# Mutations in an antibody Fv modelled against a DUF3892 domain-containing protein

The target is a DUF3892 domain-containing protein: MAKWADYGISAVRYNAAHTHINRVRAHPDNGDTIGAAVEYERAVIVKAIKDGYSFITIVSSGGNWQKGQPVYIIKVNGVEYIKTVDNGKEQDNLENLPEF

The starting Fv, with its heavy (H:) and light (L:) chains each numbered sequentially: VH: EVQLVESGGGLVQPGGSLRLSCAASGFTFSNFFMNWVRQAPGKGLEWVGEIEGRYNGYTTHYAESVKGRFTISRDDSKNSLYLQMNSLKTEDTAVYYCARLGKTASYLEGYPVVESPWGQGTTVTVSS VL: DIVMTQTPLSLSVTPGQPASISCKSSQSLLDVFGVQRLNWVLQKPGQSPQRLIYEASNRDSGVPDRFSGSGSGTDFTLKISRVEAEDVGVYYCMQDLDLPTFGQGTKLEIK

Backbone model:
Amino acid sequence: MAKWADYGISAVRYNAAHTHINRVRAHPDNGDTIGAAVEYERAVIVKAIKDGYSFITIVSSGGNWQKGQPVYIIKVNGVEYIKTVDNGKEQDNLENLPEF
Amino acid sequence: EVQLVESGGGLVQPGGSLRLSCAASGFTFSNFFMNWVRQAPGKGLEWVGEIEGRYNGYTTHYAESVKGRFTISRDDSKNSLYLQMNSLKTEDTAVYYCARLGKTASYLEGYPVVESPWGQGTTVTVSS
Amino acid sequence: DIVMTQTPLSLSVTPGQPASISCKSSQSLLDVFGVQRLNWVLQKPGQSPQRLIYEASNRDSGVPDRFSGSGSGTDFTLKISRVEAEDVGVYYCMQDLDLPTFGQGTKLEIK
Repeated sequence: MAKWADYGISAVRYNAAHTHINRVRAHPDNGDTIGAAVEYERAVIVKAIKDGYSFITIVSSGGNWQKGQPVYIIKVNGVEYIKTVDNGKEQDNLENLPEF
Repeated sequence: EVQLVESGGGLVQPGGSLRLSCAASGFTFSNFFMNWVRQAPGKGLEWVGEIEGRYNGYTTHYAESVKGRFTISRDDSKNSLYLQMNSLKTEDTAVYYCARLGKTASYLEGYPVVESPWGQGTTVTVSS
Repeated sequence: DIVMTQTPLSLSVTPGQPASISCKSSQSLLDVFGVQRLNWVLQKPGQSPQRLIYEASNRDSGVPDRFSGSGSGTDFTLKISRVEAEDVGVYYCMQDLDLPTFGQGTKLEIK
């Protein structure tokens, strides 16, 4: 089974203002399996994407993981944000992922 | 297996232009930053520039020695990297390598070691 | 730009003897996650470059354990415990903390 990305993000913790991610839960995508979650700070995810590693959101449904949306670094007014969609807003946005 | 194959090298006069291509296979090309590195005759390796991947917005960066004269582009649908060289100088004479100078991420759990492939190179000679 | 300085620039070694190559950077190569952003690359005669060592001390796949990298900050060393004929070529250090730069290269020859 071909992997969806290098890592899948299953959950997100935003700051109080909901403008930036503090932490995510990310899983290695081994192709046949999705590995155990590890929590990472925002800076680690930004660095990993800049280092050429791909991230995708993943959602648990019916005991299985489901493919979500690719995660991008998108600049808005010269500032980098982590987003699944280029919505022009000055905020990180992993859409409908569970928060923890 | 991962492969990179350069083409388009040749003889060109100073002030001329040349376009190099690099065909990639065996990996998800669009994910990765791609690099050009050159080696003048009898000299060491010199980084020329990079282009970021799809998820980083395709931003380019260049060595000062080529900035304004060289343009890196890519076509992910063709798994191809390009180097447009304008206003060529004799000091641009070199073998040009296409390379994935992938940064490793030991700070991530389960991080696979990323291969760092180089092509065989294509020769550019700039002389009158 | 981060300047990378290698010494020696040339090294002639009897087979079976050790070799050591130094690389110094103009600024620390330690990134914010505690990783030394220093690589060693070998170009064998007539071949394209190939990475040997990443993150200062980790051997790439297929690299013999007689190769070892060490160092931190601005000072790095590549050692070959017992040089073999197949080890001839030019060794480069390369930093990837910022936009990549290479050392001048160290040519390793067999006596």

Every structure and every shift in binding described here comes from computation, not from experiment.

## Glutamate in place of L:Val32

Glutamate in place of L:Val32, in CDR-L1, gives a large predicted gain over the starting design. The valine has no consistent partner, whereas the glutamate just reaches the target's Lys47 (target residues carry no prefix), and L:Arg37 no longer sits close to that lysine. The direct contact is marginal, so the benefit probably comes from a better balance of charge around Lys47. This mutant becomes the parent sequence.

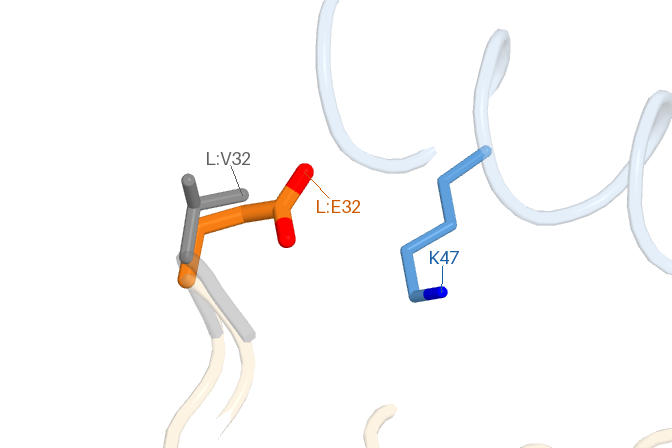
Glutamate (orange) in place of L:Val32 (gray), with the target's Lys47 in blue. In every panel, a dashed line is a polar contact in that particular model; the description keeps to bonds found in a majority of the models.

## Leucine in place of H:Val114

In CDR-H3, leucine in place of H:Val114 is predicted to be tolerated, with no real change. Valine rests against Tyr53, and the longer leucine reaches Gly52 as well. H:Leu108 picks up Ala48, but H:Lys103 loses a backbone hydrogen bond to Tyr53. These shifts may simply cancel, and the parent sequence keeps valine.

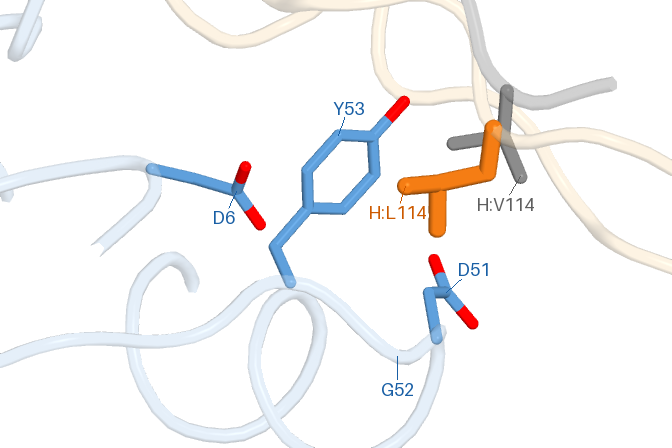
Leucine in place of H:Val114, with target residues Asp6, Asp51, Gly52 and Tyr53.

## Valine in place of H:Gly102

With valine in place of H:Gly102, computed binding goes up. The glycine makes no lasting contact, and the valine only grazes Tyr53. L:Glu32 settles against Lys47, while hydrogen bonds are lost between H:Tyr107 and the Ala48 backbone and between the H:Pro112 backbone and Tyr53. That exchange does not clearly explain the gain; a branched residue may steady CDR-H3 where glycine leaves it flexible. The mutation is carried forward.

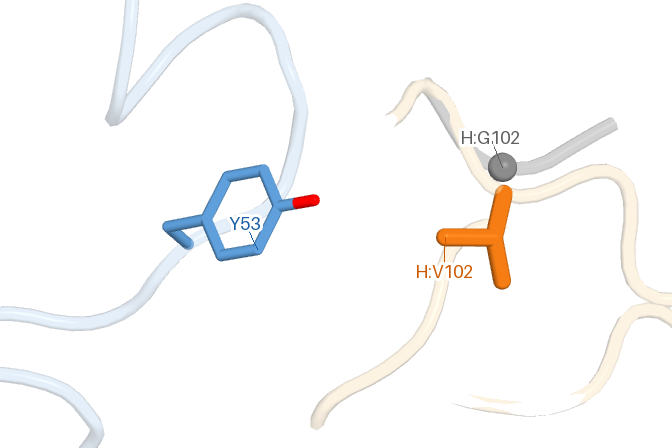
Valine in place of H:Gly102, beside the target's Tyr53.

## Methionine in place of H:Arg54

Methionine in place of H:Arg54, in CDR-H2, leaves predicted binding about where it is. Either side chain only brushes Tyr72, and the one addition elsewhere is packing between L:Asp31 and Lys47. The positive charge seems to matter little at this peripheral position. Arginine stays.

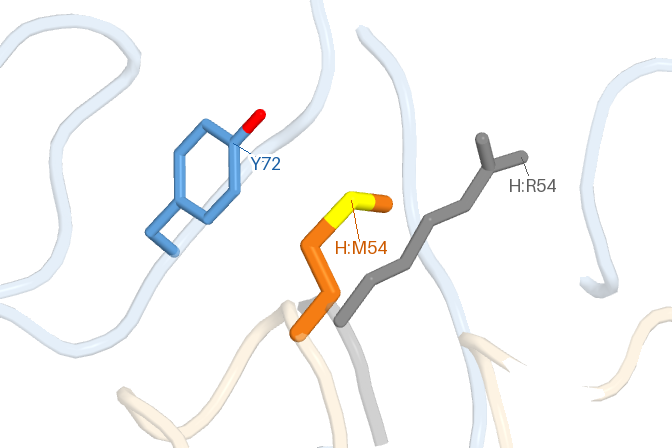
Methionine in place of H:Arg54, near the target's Tyr72.

## Phenylalanine in place of H:Leu108

Phenylalanine in place of H:Leu108 is predicted to be severely damaging. In the parent sequence, this CDR-H3 leucine nestles among Tyr7, Tyr40 and Ala48. The mutant cannot be placed reliably on the target, so its contacts are unknown. A plausible reading is that a hydrophobic recess suited to leucine cannot take a larger, rigid ring. Leucine is retained.

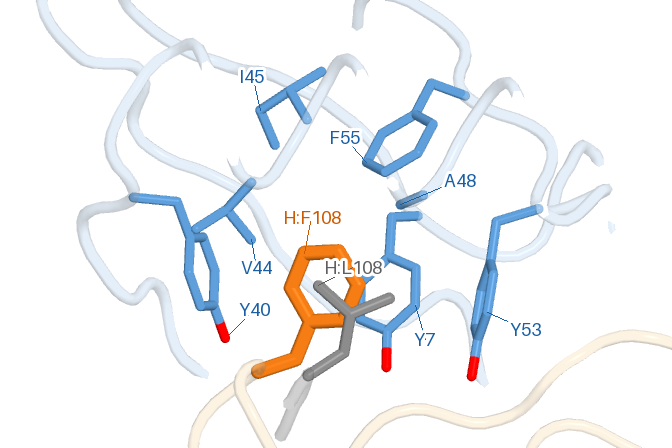
Phenylalanine in place of H:Leu108, among target residues including Tyr7, Tyr40 and Ala48.

## Valine in place of H:Thr104 and arginine in place of H:Tyr111

The mutant with valine in place of H:Thr104 and arginine in place of H:Tyr111, both in CDR-H3, is expected to be a weaker binder. Valine skims Tyr53 much as threonine does. The arginine, however, finds no stable partner, and the backbone hydrogen bond from H:Tyr111 to Tyr7 is gone. H:Pro112 also comes away from Tyr53, although H:Lys103 moves clear of the like-charged Lys47. The contacts cast suspicion on the arginine, but the pair does not separate the two effects. Neither mutation is kept.

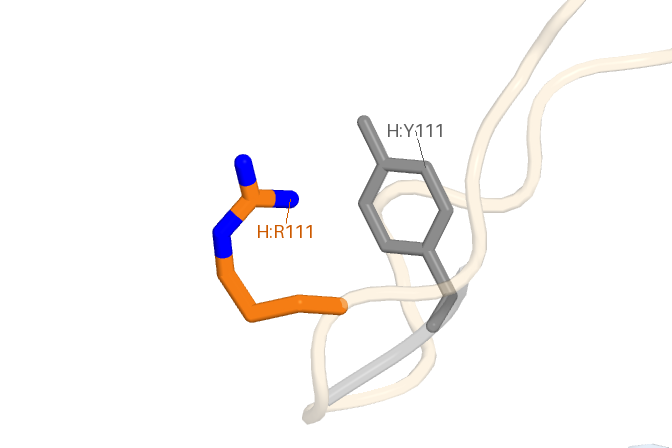
Arginine in place of H:Tyr111, with the old binder overlaid on the new pose and no target residue near enough to draw.

## Tryptophan in place of H:Tyr107

Computed binding goes down sharply with tryptophan in place of H:Tyr107. This CDR-H3 tyrosine lies along a target helix, its ring against Val44, Lys47 and Ala48 and its hydroxyl hydrogen-bonded to Asp51. No trustworthy model of the mutant complex emerges. Tryptophan is bulkier and lacks the hydroxyl, and either difference could be responsible. The parent sequence is unchanged.

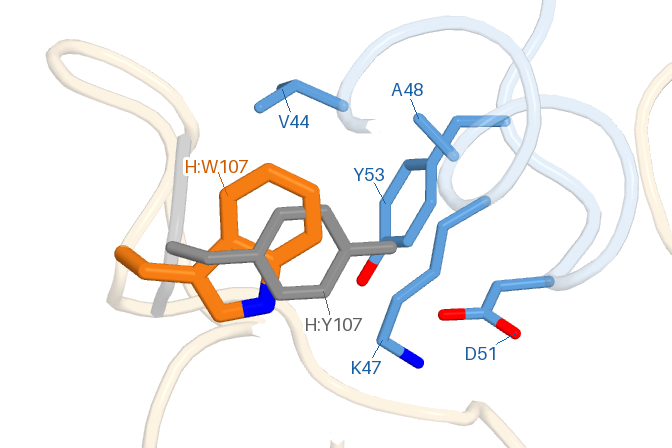
Tryptophan in place of H:Tyr107, with target residues Val44, Lys47, Ala48, Asp51 and Tyr53.

## Phenylalanine in place of H:Pro112

Phenylalanine in place of H:Pro112 brings a predicted loss. Proline sits against Tyr53, and the phenylalanine gives that up for a glancing contact with Lys3. Proline also restricts the backbone, so removing it may loosen this stretch of CDR-H3. The mutation is set aside.

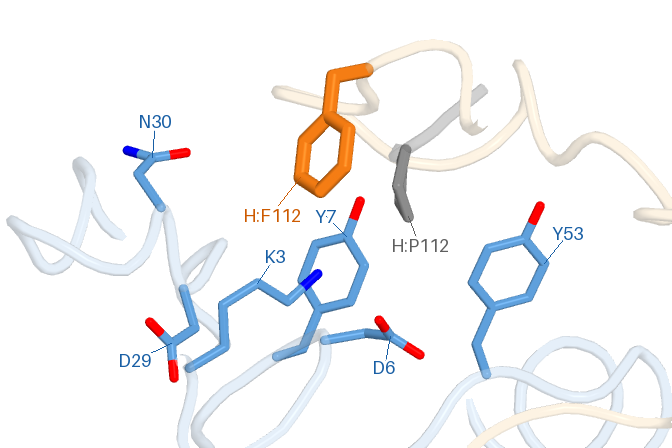
Phenylalanine in place of H:Pro112, with target residues including Lys3, Asp6, Tyr7 and Tyr53.

## Phenylalanine in place of H:Tyr107

With phenylalanine in place of H:Tyr107, the Fv is predicted to bind far more weakly. The ring still covers Val44, Lys47 and Ala48, but the hydrogen bond to Asp51 disappears, and L:Glu32 slips off Lys47. Since the mutation removes only the hydroxyl, that bond looks important, a reading that also fits the tryptophan result. Tyrosine remains.

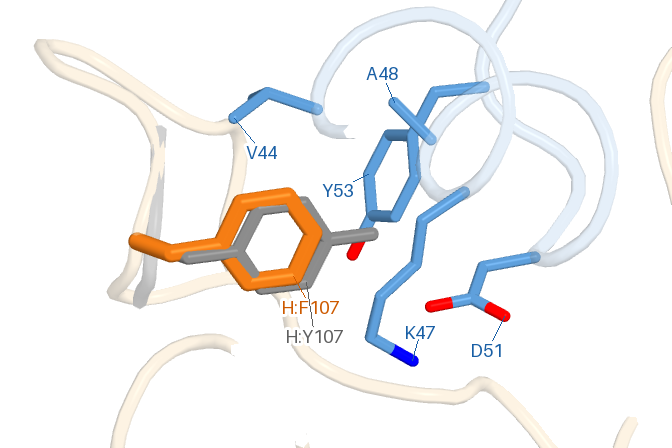
Phenylalanine in place of H:Tyr107, alongside the target's Val44, Lys47, Ala48, Asp51 and Tyr53.

## Isoleucine in place of H:Thr104

Isoleucine in place of H:Thr104 is predicted to be advantageous. Both residues make only faint contact with Tyr53, so the contacts do not account for the gain. Isoleucine keeps threonine's branching while adding nonpolar surface, which might help CDR-H3 pack internally. It joins the parent sequence.

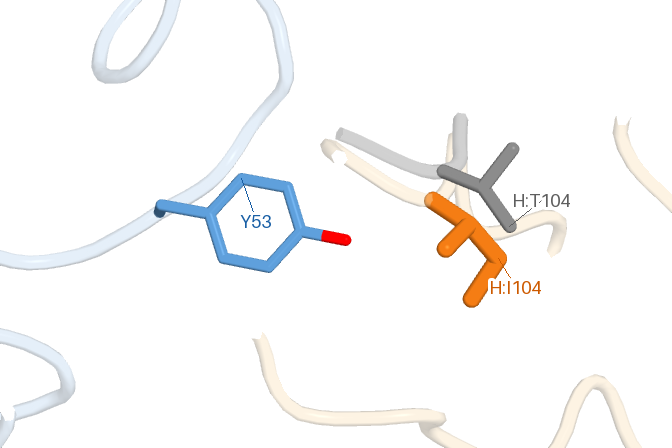
Isoleucine in place of H:Thr104, next to the target's Tyr53.

## Arginine in place of H:Tyr55

Computed binding holds roughly level with arginine in place of H:Tyr55. The CDR-H2 tyrosine lies across Ser54, Pro70 and Tyr72, and its main chain hydrogen-bonds to that of Ile73. Arginine keeps Ser54 and Tyr72 but loses the rest. Its long chain and flat guanidinium group may stand in adequately for the ring. With no advantage predicted, the tyrosine stays.

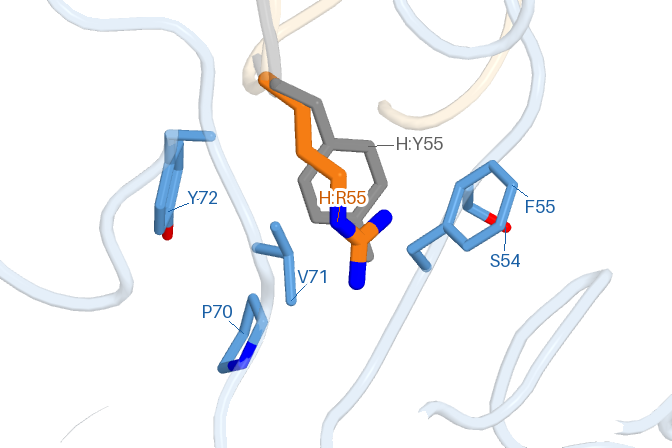
Arginine in place of H:Tyr55, with target residues including Ser54, Pro70 and Tyr72.

## Leucine in place of H:Glu109

A predicted loss follows from leucine in place of H:Glu109, in CDR-H3. The backbone hydrogen bonds to Tyr7 and Tyr40 persist, as does the packing against Val38, leaving no explanation in the contacts. The glutamate may contribute through longer-range electrostatics or by being better solvated. It is retained.

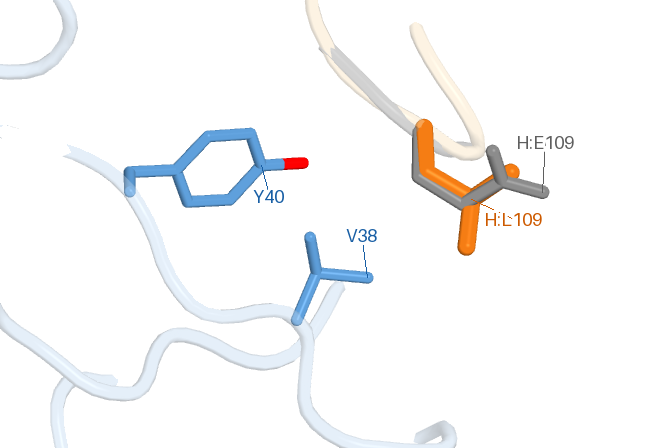
Leucine in place of H:Glu109, beside the target's Val38 and Tyr40.

## Tryptophan in place of L:Phe33

Tryptophan in place of L:Phe33 is predicted to be damaging. Both rings reach from CDR-L1 to Ala43, Val44 and Lys47. In the mutant, though, L:Glu32 no longer lies against Lys47, and the easing of the close approach between H:Lys103 and that lysine apparently does not compensate. The larger ring may disturb the arrangement around Lys47. The mutation is dropped.

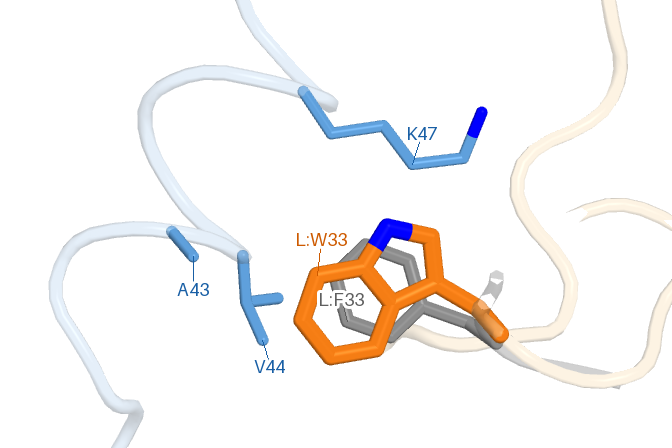
Tryptophan in place of L:Phe33, with target residues Ala43, Val44 and Lys47.

## Valine in place of H:Asn31 and phenylalanine in place of L:Asp31

Together, valine in place of H:Asn31 and phenylalanine in place of L:Asp31 produce a large predicted loss. In CDR-H1, the asparagine's light touch on Gly52 disappears. In CDR-L1, the aspartate's salt bridge to Lys47 gives way to a ring lying against Lys47, Ala48 and Tyr53. L:Arg37 gains a salt bridge to Asp51, but H:Tyr107 loses Lys47 and H:Gly110 loses its backbone hydrogen bond to Tyr7.

Trading a charge partner of Lys47 for a bulky ring is the likelier cause, although neither mutation is tested alone. The parent sequence takes neither.

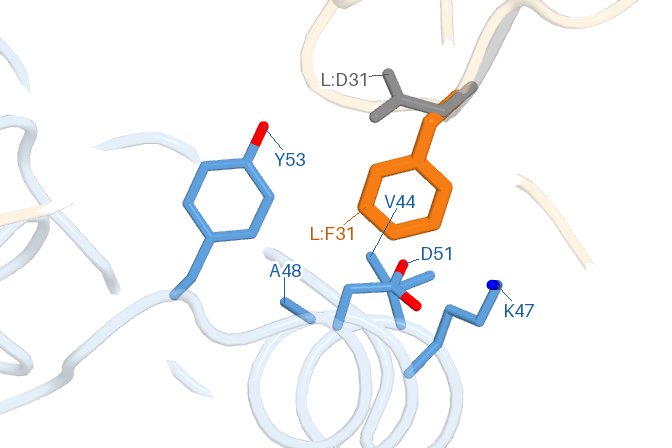
Phenylalanine in place of L:Asp31, with the old binder overlaid on the new pose and target residues including Lys47, Ala48, Asp51 and Tyr53.

## Serine in place of H:Phe33

Serine in place of H:Phe33 is expected to make a weaker binder. The CDR-H1 phenylalanine leans on Lys50 and Gly52, whereas the small serine holds no contact. The hydrogen bond from H:Asn56 to the Ile49 backbone and the salt bridge from H:Lys103 to Asp51 go as well, suggesting that the ring helps keep neighbouring loops seated. Phenylalanine is kept.

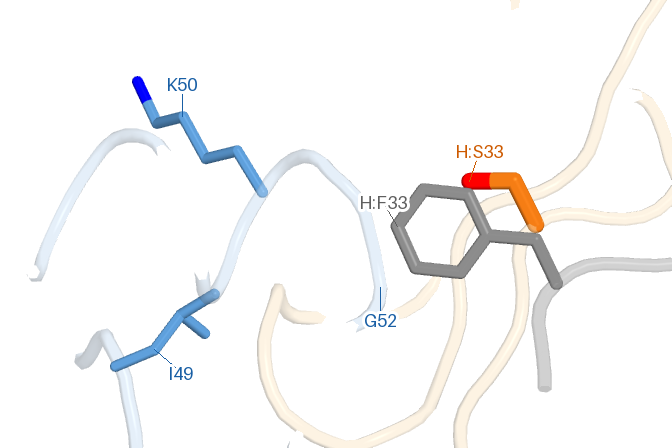
Serine in place of H:Phe33, with the target's Ile49, Lys50 and Gly52.

## Lysine in place of H:Val114 and glutamine in place of L:Phe33

With lysine in place of H:Val114 and glutamine in place of L:Phe33, the mutant is predicted to bind more tightly. The valine has no persistent contact in the current parent sequence, while lysine runs along Tyr53 and forms a salt bridge with Asp6. Glutamine gives up the ring's contacts with Ala43 and Val44 but stays against Lys47. That lysine now forms a salt bridge with L:Glu32 and is no longer close to H:Lys103.

Better charge pairing at both sites plausibly outweighs the lost packing, though the credit cannot be divided between the mutations. Both enter the parent sequence.

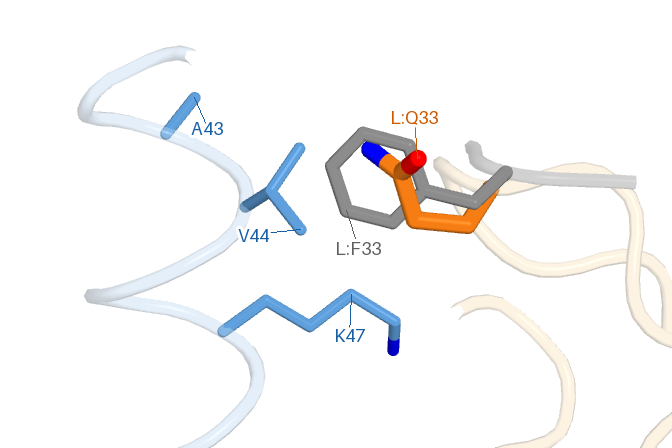
Glutamine in place of L:Phe33, beside target residues Ala43, Val44 and Lys47.

## Tryptophan in place of both H:Phe33 and H:Lys114

Computed binding goes down with tryptophan in place of both H:Phe33 and H:Lys114. H:Trp33 keeps the phenylalanine's contact with Gly52 and also reaches Lys50. H:Trp114 touches Asp6 and Tyr53, as the lysine does, but cannot form the salt bridge. Losing that charge pair is a reasonable explanation, though the extra bulk in CDR-H1 could also contribute. Neither is adopted.

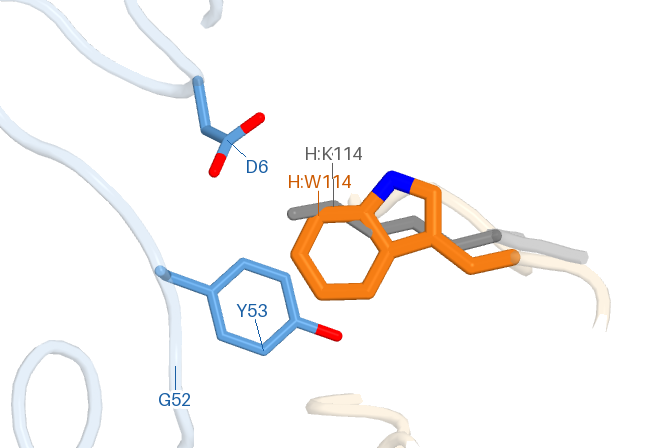
Tryptophan in place of H:Lys114, with the target's Asp6, Gly52 and Tyr53.

## The final mutations and what the predictions favor

The best design carries glutamate in place of L:Val32, glutamine in place of L:Phe33, valine in place of H:Gly102, isoleucine in place of H:Thr104 and lysine in place of H:Val114. It is expected to be a much stronger binder than the starting Fv, and its interface is modelled with confidence.

Its sequence is: VH: EVQLVESGGGLVQPGGSLRLSCAASGFTFSNFFMNWVRQAPGKGLEWVGEIEGRYNGYTTHYAESVKGRFTISRDDSKNSLYLQMNSLKTEDTAVYYCARLVKIASYLEGYPVKESPWGQGTTVTVSS VL: DIVMTQTPLSLSVTPGQPASISCKSSQSLLDEQGVQRLNWVLQKPGQSPQRLIYEASNRDSGVPDRFSGSGSGTDFTLKISRVEAEDVGVYYCMQDLDLPTFGQGTKLEIK

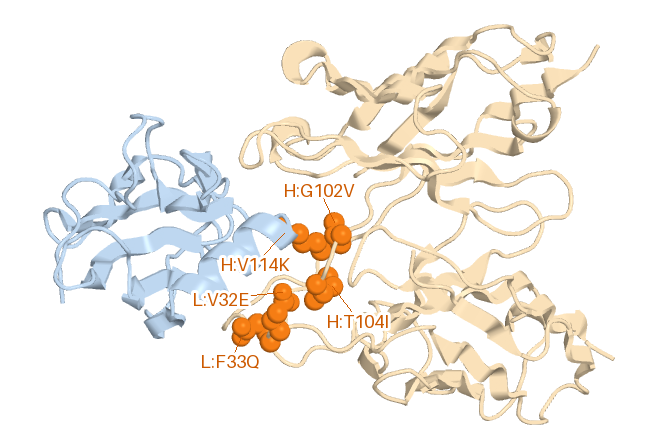
The whole final complex, with the target in pale blue, the binder in pale orange and the side chains that differ from the start as orange spheres.

The predictions favor an interface carried by CDR-H3, with a closely fitted core. H:Tyr107 needs its hydroxyl for Asp51 while its ring covers the helix, and H:Leu108 supplies a medium-sized aliphatic side chain among Tyr7, Tyr40 and Ala48. The backbone from H:Glu109 through H:Tyr111 hydrogen-bonds to Tyr7, with H:Glu109 also reaching Tyr40, and H:Pro112 rests on Tyr53. That stretch is best left as it is. Branched hydrophobic residues are favored at H:102 and H:104, perhaps because they support the loop.

Around this core, complementary charge is preferred: L:Asp31 and L:Glu32 for Lys47, H:Lys103 for Asp51, and H:Lys114 for Asp6, the last assessed only alongside L:Gln33. Phenylalanine suits H:33, next to Gly52, while H:54 and H:55 accept the substitutions tried with little predicted effect.

The changes to avoid are larger rings at H:107, H:108, H:112 or L:33, removal of the H:Tyr107 hydroxyl and a small polar residue at H:33. Hydrophobic replacement of H:Glu109 is also disfavored, and the paired mutations suggest the same for L:Asp31 and H:Lys114.